# Refining a nanobody against a DUF7793 domain-containing protein

The target is a DUF7793 domain-containing protein: MKRIVETEWTTMWLENDILFFVWKEGISIDLSGAKKTVARRMLLQQGKPYRILCNINGVRHIEKEAWHFLSGEGAELVEELVLVAATPLERVFSKYISTRLRSAPIKVFPDMETARKYLMQHR

The starting nanobody, numbered sequentially along its chain: QVQLQESGGGLVQPGGSLRLSCAASGDTSSIYFAGWYRQSPGKQRELVATIASRGRKYHVYSVKGRFTISRENAKNAWYLQMNSLKPEDTGVYYCHAFLSDGLLSWGQGTQVTVSS

Predicted structure:
């Protein structure tokens, strides 16, 4: 049975030992929202690291302090980050995260289909 | 607030064993899961093992089969049994707790040294 977690900012669930972390359409992310969402992610994980598919399509804005947090302390219990980034703005953010994230490998894909294929092929 | 205190570190020969203990005090009902990290000289702190409040355990691959995390709820304590120790296990071991408010709490660290 799939356990789905819904917050003001994200929808998250576990499927095939992958944590899906999907930001909602039209959202702006501040530090408070980033912290609350990461806390809910870690509650879902129950102390186990996961490979995470993170979809940021439709995110309008990420505040400076929020992406500092997300690429640092907010990356706790991340085994591998697979980021879906389609728009030019999302790709700029993904490049920044890729240069800052030290705690886990990161891969960036343009769409969900290619990201899912990568995760299913690399166990 | 939650305060954590480690004990049980020391010097051992390769192949030896140590048992680390973490005692928690304060608002221990806020602890959602707990565990151990370690930091080797010149490296970033890394996860070793976790235990959830319901008892589910996770061990990183490099220690699986050699280290065992356990929890004693009546004493608000958790333990890391470390067997078949190797020189690469040398480092400062920190107990940690993830709290229901989303914060991590850390101990001060205990030194584990594995050398011949």
């Amino acid at each position: 049975m799939k356990r789905i977690v819904e917050t003001e900012w994200t929808t998250m669930w576990l499927e095939n030992d992958i944590l899906f972390f999907v930001w909602k359409e039209g959202i702006s992310i501040d530090l408070s929202g980033a912290k609350k969402t990461v806390a809910r992610r870690m509650l879902l994980q129950q102390g186990k690291p996961y490979r995470i598919l993170c979809n940021i399509n439709g995110v309008r804005h990420i505040e400076k302090e929020a992406w500092h947090f997300l690429s640092g302390e907010g990356a706790e219990l991340v085994e591998e980050l697979v980021l879906v980034a389609a728009t030019p703005l999302e790709r700029v953010f993904s490049k920044y995260i890729s240069t800052r994230l030290r705690s886990a490998p990161i891969k960036v894909f343009p769409d969900m289909e290619t990201a899912r294929k990568y995760l299913m092929q690399h166990r | 607030q939650v305060q954590l205190q480690e004990s049980g570190g020391g010097l051992v020969q390769p192949g030896g064993s140590l048992r680390l203990s973490c005692a928690a005090s304060g608002d221990t009902s806020s602890i959602y899961f707990a565990g151990w990290y370690r930091q080797s000289p010149g490296k970033q702190r890394e996860l070793v093992a976790t235990i959830a409040s319901r008892g589910r355990k996770y061990h990183v691959y490099s220690v699986k089969g050699r280290f065992t995390i356990s929890r004693e709820n009546a004493k608000n304590a958790w333990y890391l049994q470390m067997n078949s120790l190797k020189p690469e296990d040398t480092g400062v071991y920190y107990c940690h707790a993830f709290l229901s408010d989303g914060l991590l709490s850390w101990g001060q660290g205990t030194q584990v040294t594995v050398s011949s």

Every structure and change in binding described here comes from computation, not measurement.

## 1. Y32R, F33Q and A52Y

The predicted effect of Y32R and F33Q in CDR1, with A52Y in CDR2, is strongly unfavorable for binding. In the starting nanobody, Y32 rests on target L43, and F33 covers target Q46, G47 and L77. Polar replacements may spoil that packing, and tyrosine may crowd position 52, but the variant has no reliable pose to check.

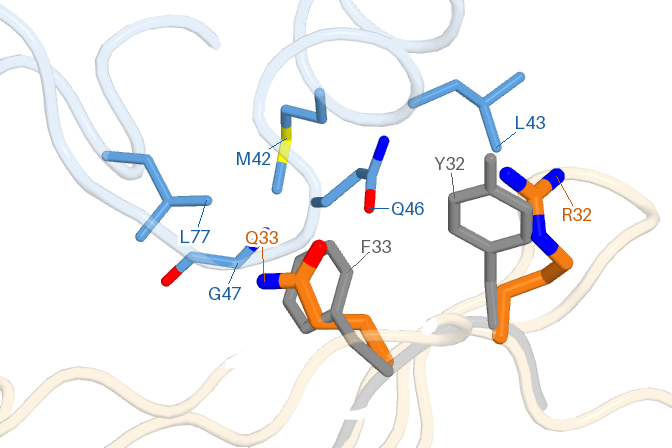
F33Q and Y32R laid onto the earlier pose near target L43, Q46, G47 and L77, with old side chains gray, new ones orange and target residues blue. Each close-up shows one of several predicted models, with close polar atoms joined by dashes; the discussion ignores those that don't recur across predictions.

## 2. Y32I, T50V and F98I

With Y32I, T50V and F98I, the modelled interaction loses much of its strength against the starting design. Valine lacks the hydroxyl with which framework T50 can hydrogen-bond to the backbone of target G47. CDR3 also gives up the F98 ring that lies against target A39, M42 and L43. Either loss could matter.

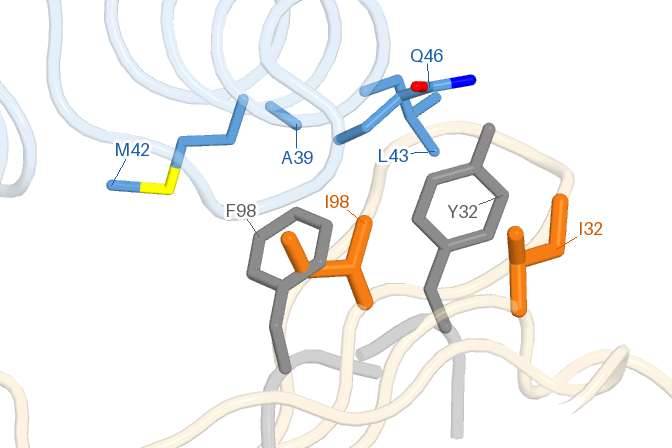
F98I and Y32I beside target A39, M42, L43 and Q46.

## 3. A52N and F98Y

With A52N and F98Y in place, the nanobody is expected to bind worse. Its A52 only grazes target Q46, while F98 meets a nonpolar stretch of helix that may suit an added hydroxyl poorly. The variant cannot be placed with confidence, so this remains an inference.

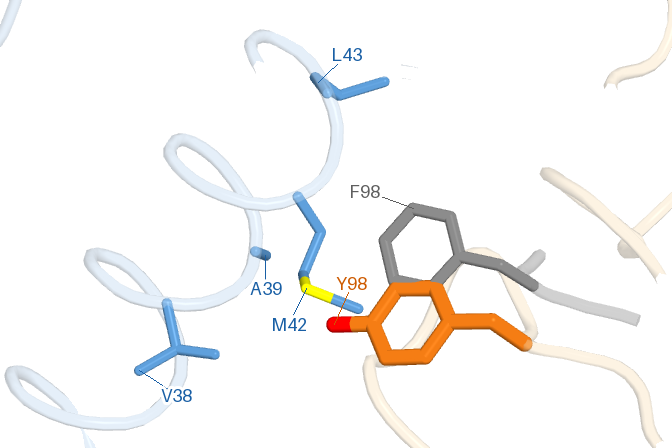
F98Y beside target V38, A39, M42 and L43.

## 4. F98M

What F98M does is sharply reduce predicted binding. Methionine is still hydrophobic, so this lone replacement suggests that target A39, M42 and L43 prefer a flat, rigid ring to a flexible chain.

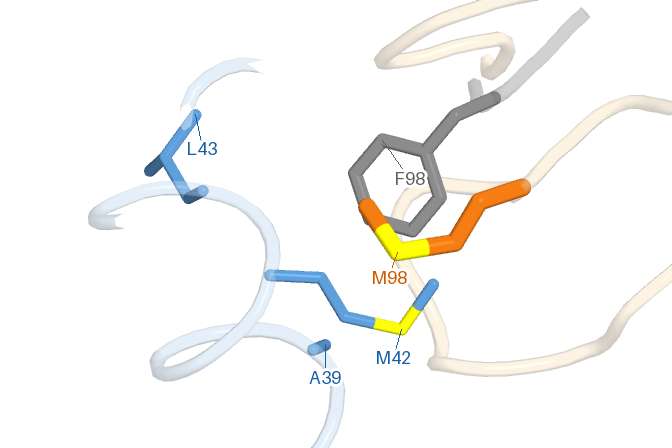
F98M with target A39, M42 and L43.

## 5. Y32L, R56Q and Y58Q

The computed effect of Y32L, R56Q and Y58Q is highly unfavorable, and the starting design remains the current lead. In CDR2, Y58 lies against target K48 and P49, while R56 brushes target Q46. Aromatic rings pack well on proline and the lysine stalk, so glutamine may be a poor substitute at 58, though the other replacements could contribute.

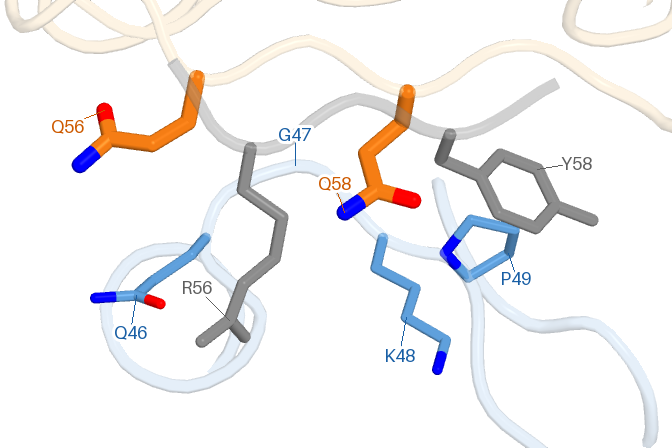
Y58Q and R56Q near target Q46, G47, K48 and P49.

## 6. Y32I and L104R

With Y32I and L104R, the predicted interaction gains strength, and this design becomes the current lead. In CDR3, L104 hardly reached target M42 and E76, whereas R104 forms salt bridges with target E73 and E76. I32 keeps the contact with target L43. Elsewhere, binder R56 settles against target K48, and framework L47 leaves target P49. Charge pairing is the likeliest explanation, although neither replacement is tested alone.

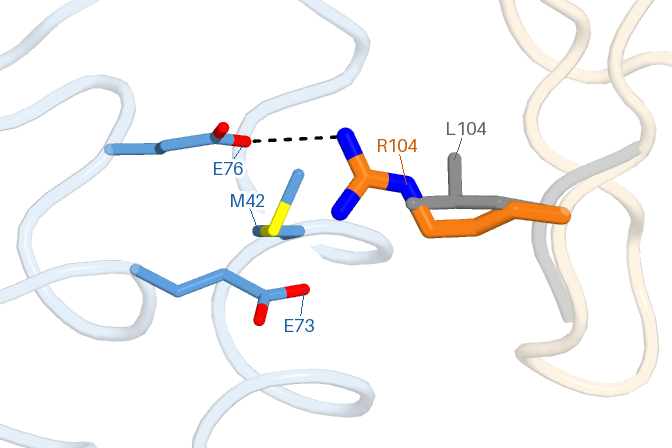
L104R near target M42, E73 and E76, with the old binder laid onto the new pose.

## 7. F33Y, L99R and R104Q

Carrying F33Y, L99R and R104Q, the nanobody is predicted to bind far worse than the current lead. Neutral glutamine cannot sustain the salt bridges to target E73 and E76. The other replacements may bring a hydroxyl near target L77 and a charge near target L43, but no dependable pose emerges.

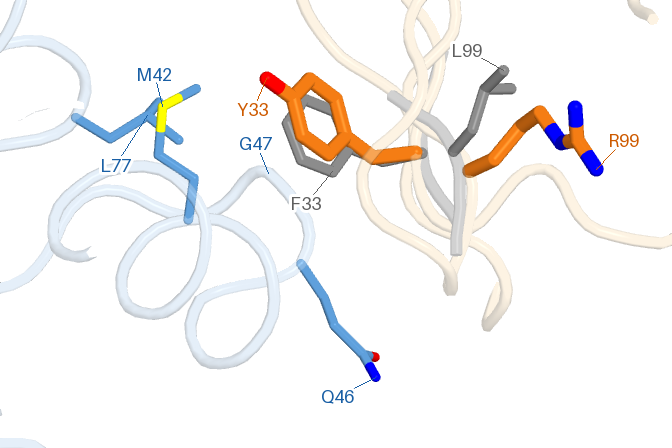
F33Y and L99R laid onto the earlier pose, with target M42, Q46, G47 and L77.

## 8. F33S, L99G and G102A

Together, F33S, L99G and G102A boost predicted binding, and all are carried forward. The pose shifts. In CDR3, G102 only skimmed target A39, but A102 sits against target K35 and F69. S33 retains just a light touch on the target, and G99 has no lasting contact.

Binder L47 regains target P49, and A52 and R56 pack against target Q46. In exchange, Y37 stops packing against target E76, and R56 loses target K48 and a hydrogen bond to the backbone of target Q45. The gain may reflect this whole rearrangement.

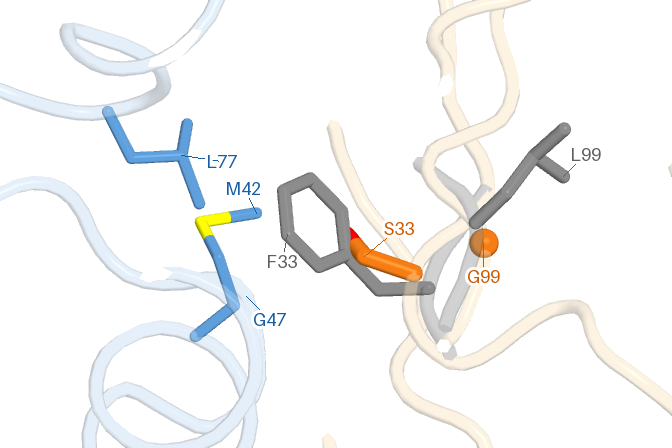
F33S and L99G with target M42, G47 and L77, the old binder laid onto the new pose.

## 9. I32M and S33D

The expected effect of I32M and S33D is very unfavorable for binding. In the current lead, I32 fits against target A39, M42 and L43, where flexible methionine may sit less snugly. Aspartate at 33 would put a charge beside target M42 and L77, probably a costly place to shed water.

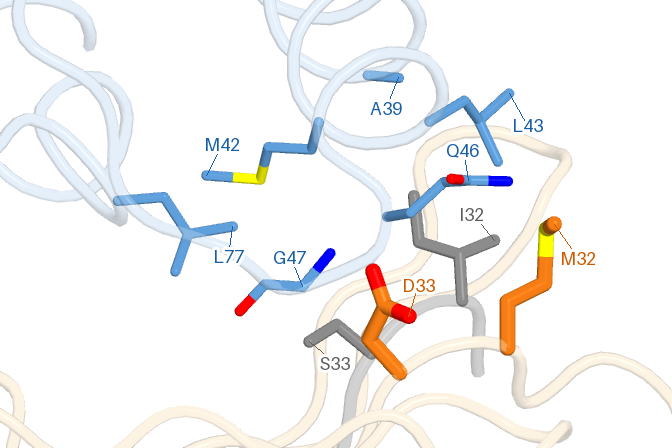
I32M and S33D near target A39, M42, L43, G47 and L77.

## 10. S33R, R54E and R104W

With S33R, R54E and R104W, the modelled interaction is far weaker than the current lead's. Binder R104 lies along target E73 and pairs with target E76, a salt bridge tryptophan cannot make. Arginine may also suit the largely nonpolar surroundings of 33 poorly, while R54 has no stable contact to lose.

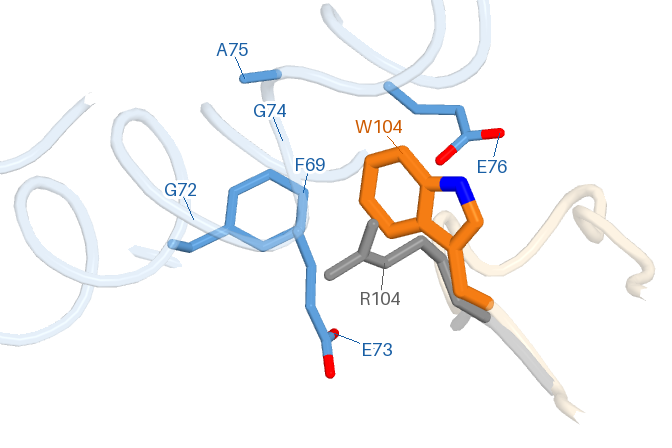
R104W laid onto the earlier pose near target F69, E73 and E76.

## 11. R54I

With R54I in place, the nanobody is predicted to bind about the same, and the replacement is not kept. This CDR2 position, previously without a steady partner, now meets target Q46, and binder R104 adds packing against target E76. The extra contacts bring no evident benefit.

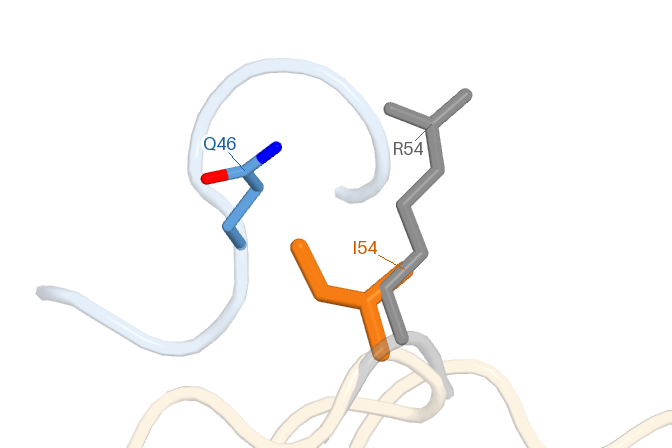
R54I beside target Q46.

## 12. S33G and D101N

S33G and D101N together cut predicted binding steeply. S33 only brushes target M42, G47 and L77, and D101 in CDR3 scarcely reaches target K35, so the contacts do not explain so large a drop. A looser CDR1 or lost attraction to the lysine might contribute.

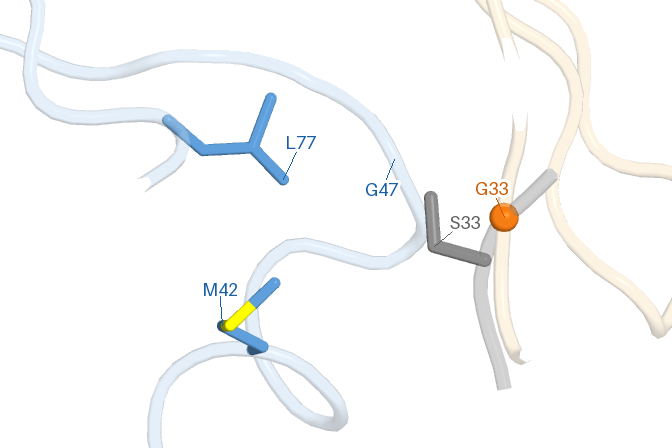
S33G with target M42, G47 and L77.

## 13. I32T, F98K and L103E

The computed effect of I32T, F98K and L103E is strongly unfavorable. I32 covers target A39, M42 and L43, and F98 now meets target M42 and E76, so threonine and lysine would bring polarity onto a mostly hydrophobic patch. L103 in CDR3 makes only glancing contact with target K35 and E73. This design alone cannot apportion the loss.

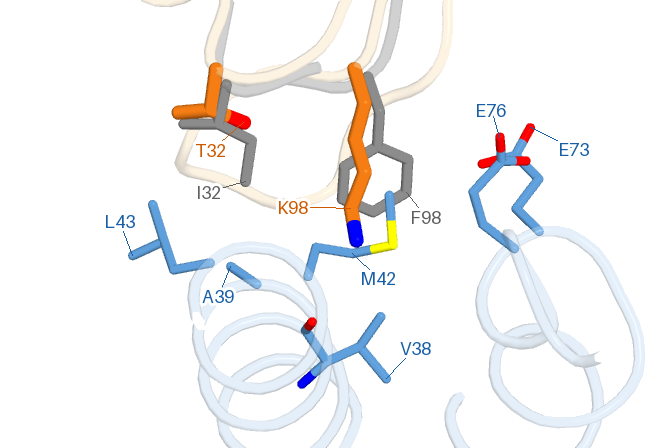
F98K and I32T laid onto the earlier pose near target A39, M42, L43 and E76.

## 14. L103E

With L103E alone, the predicted interaction gains strength, giving a new current lead. Where leucine hardly engaged, glutamate forms a salt bridge with target K35, apparently outweighing the like charge of nearby target E73. This points to I32T, F98K or both as the trouble in the previous design.

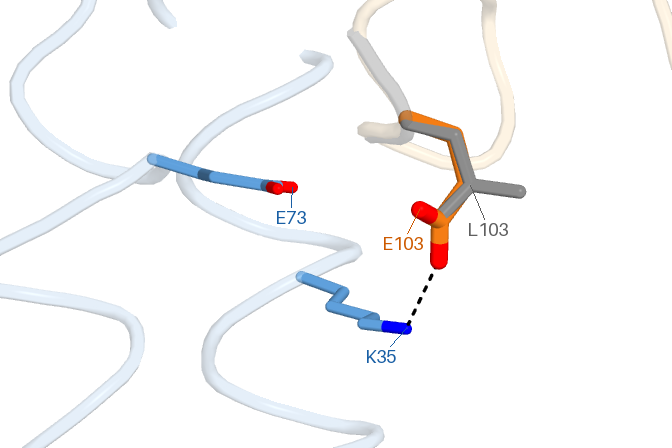
L103E with target K35 and E73.

## 15. S33F, A34M and A52G

With S33F, A34M and A52G, the nanobody is expected to bind better, and all are kept. The restored F33 packs against target M42, G47 and L77, while position 34 still has no steady target contact. G52 touches target Q46 less than alanine did, but binder S53 and R54 now hydrogen-bond to that glutamine, perhaps because glycine lets CDR2 settle closer. The gain comes despite F98 leaving target E76 and E103 losing both its salt bridge and its closeness to target E73.

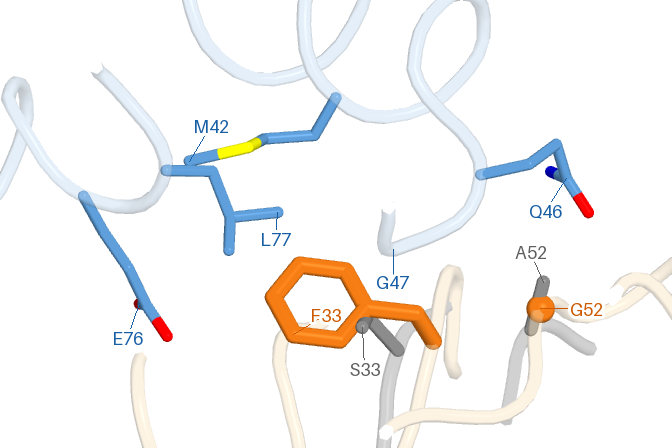
S33F and A52G near target M42, Q46, G47 and L77.

## 16. G52W, S53A and S100R

G52W, S53A and S100R greatly reduce predicted binding, so the current lead stands. Alanine removes the S53 hydroxyl from the hydrogen bonding around target Q46, and tryptophan probably crowds the same spot. S100 in CDR3 only grazes target A39, and without a trustworthy pose the arginine's role is unclear.

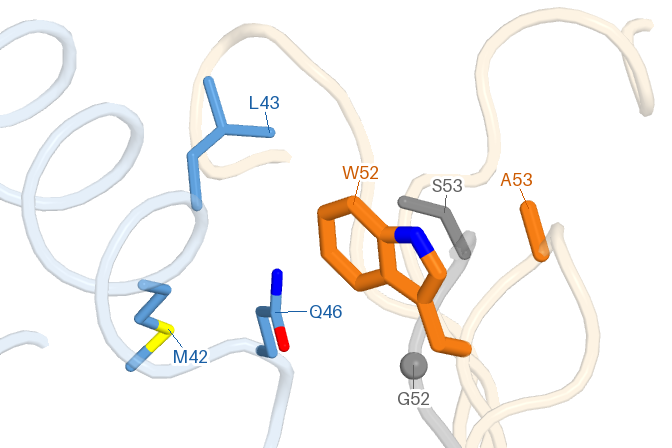
G52W and S53A near target M42, L43 and Q46.

## What this target wants from a binder

The best overall is design 15, predicted to bind far better than the start, with a confidently modelled interface: QVQLQESGGGLVQPGGSLRLSCAASGDTSSIIFMGWYRQSPGKQRELVATIGSRGRKYHVYSVKGRFTISRENAKNAWYLQMNSLKPEDTGVYYCHAFGSDAERSWGQGTQVTVSS

It carries Y32I, A34M, A52G, L99G, G102A, L103E and L104R.

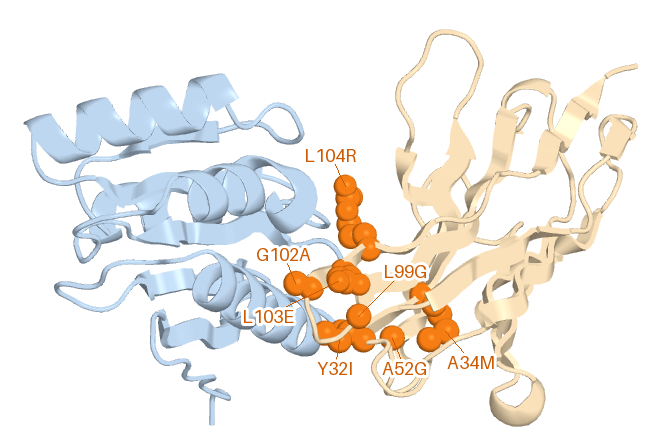
The final complex, with the target pale blue, the binder pale orange and side chains that differ from the start as orange spheres.

The predictions favor hydrophobic cover for target A39, M42, L43 and L77, supplied by binder I32, F33 and F98. Serine also serves at 33, and the small A102 extends the packing to target K35 and F69.

Along the target's Q46 to P49 loop, they favor a small residue at binder position 52, hydrogen bonds from T50, S53 and R54, and packing from L47, R56 and Y58. R56 also hydrogen-bonds to target Y50 and the backbone of target Q45. Target E76 suits a positive charge at binder 104, supported by hydrogen bonds from Y37 and H96. Glutamate at 103 helps predicted binding on its own, though its salt bridge is absent from the final model.

The predictions argue against replacing F98, even with methionine. Bulk at 52, charge at 32 or 33, and loss of Y58 or R104 also look worth avoiding, although that evidence comes only from combined replacements.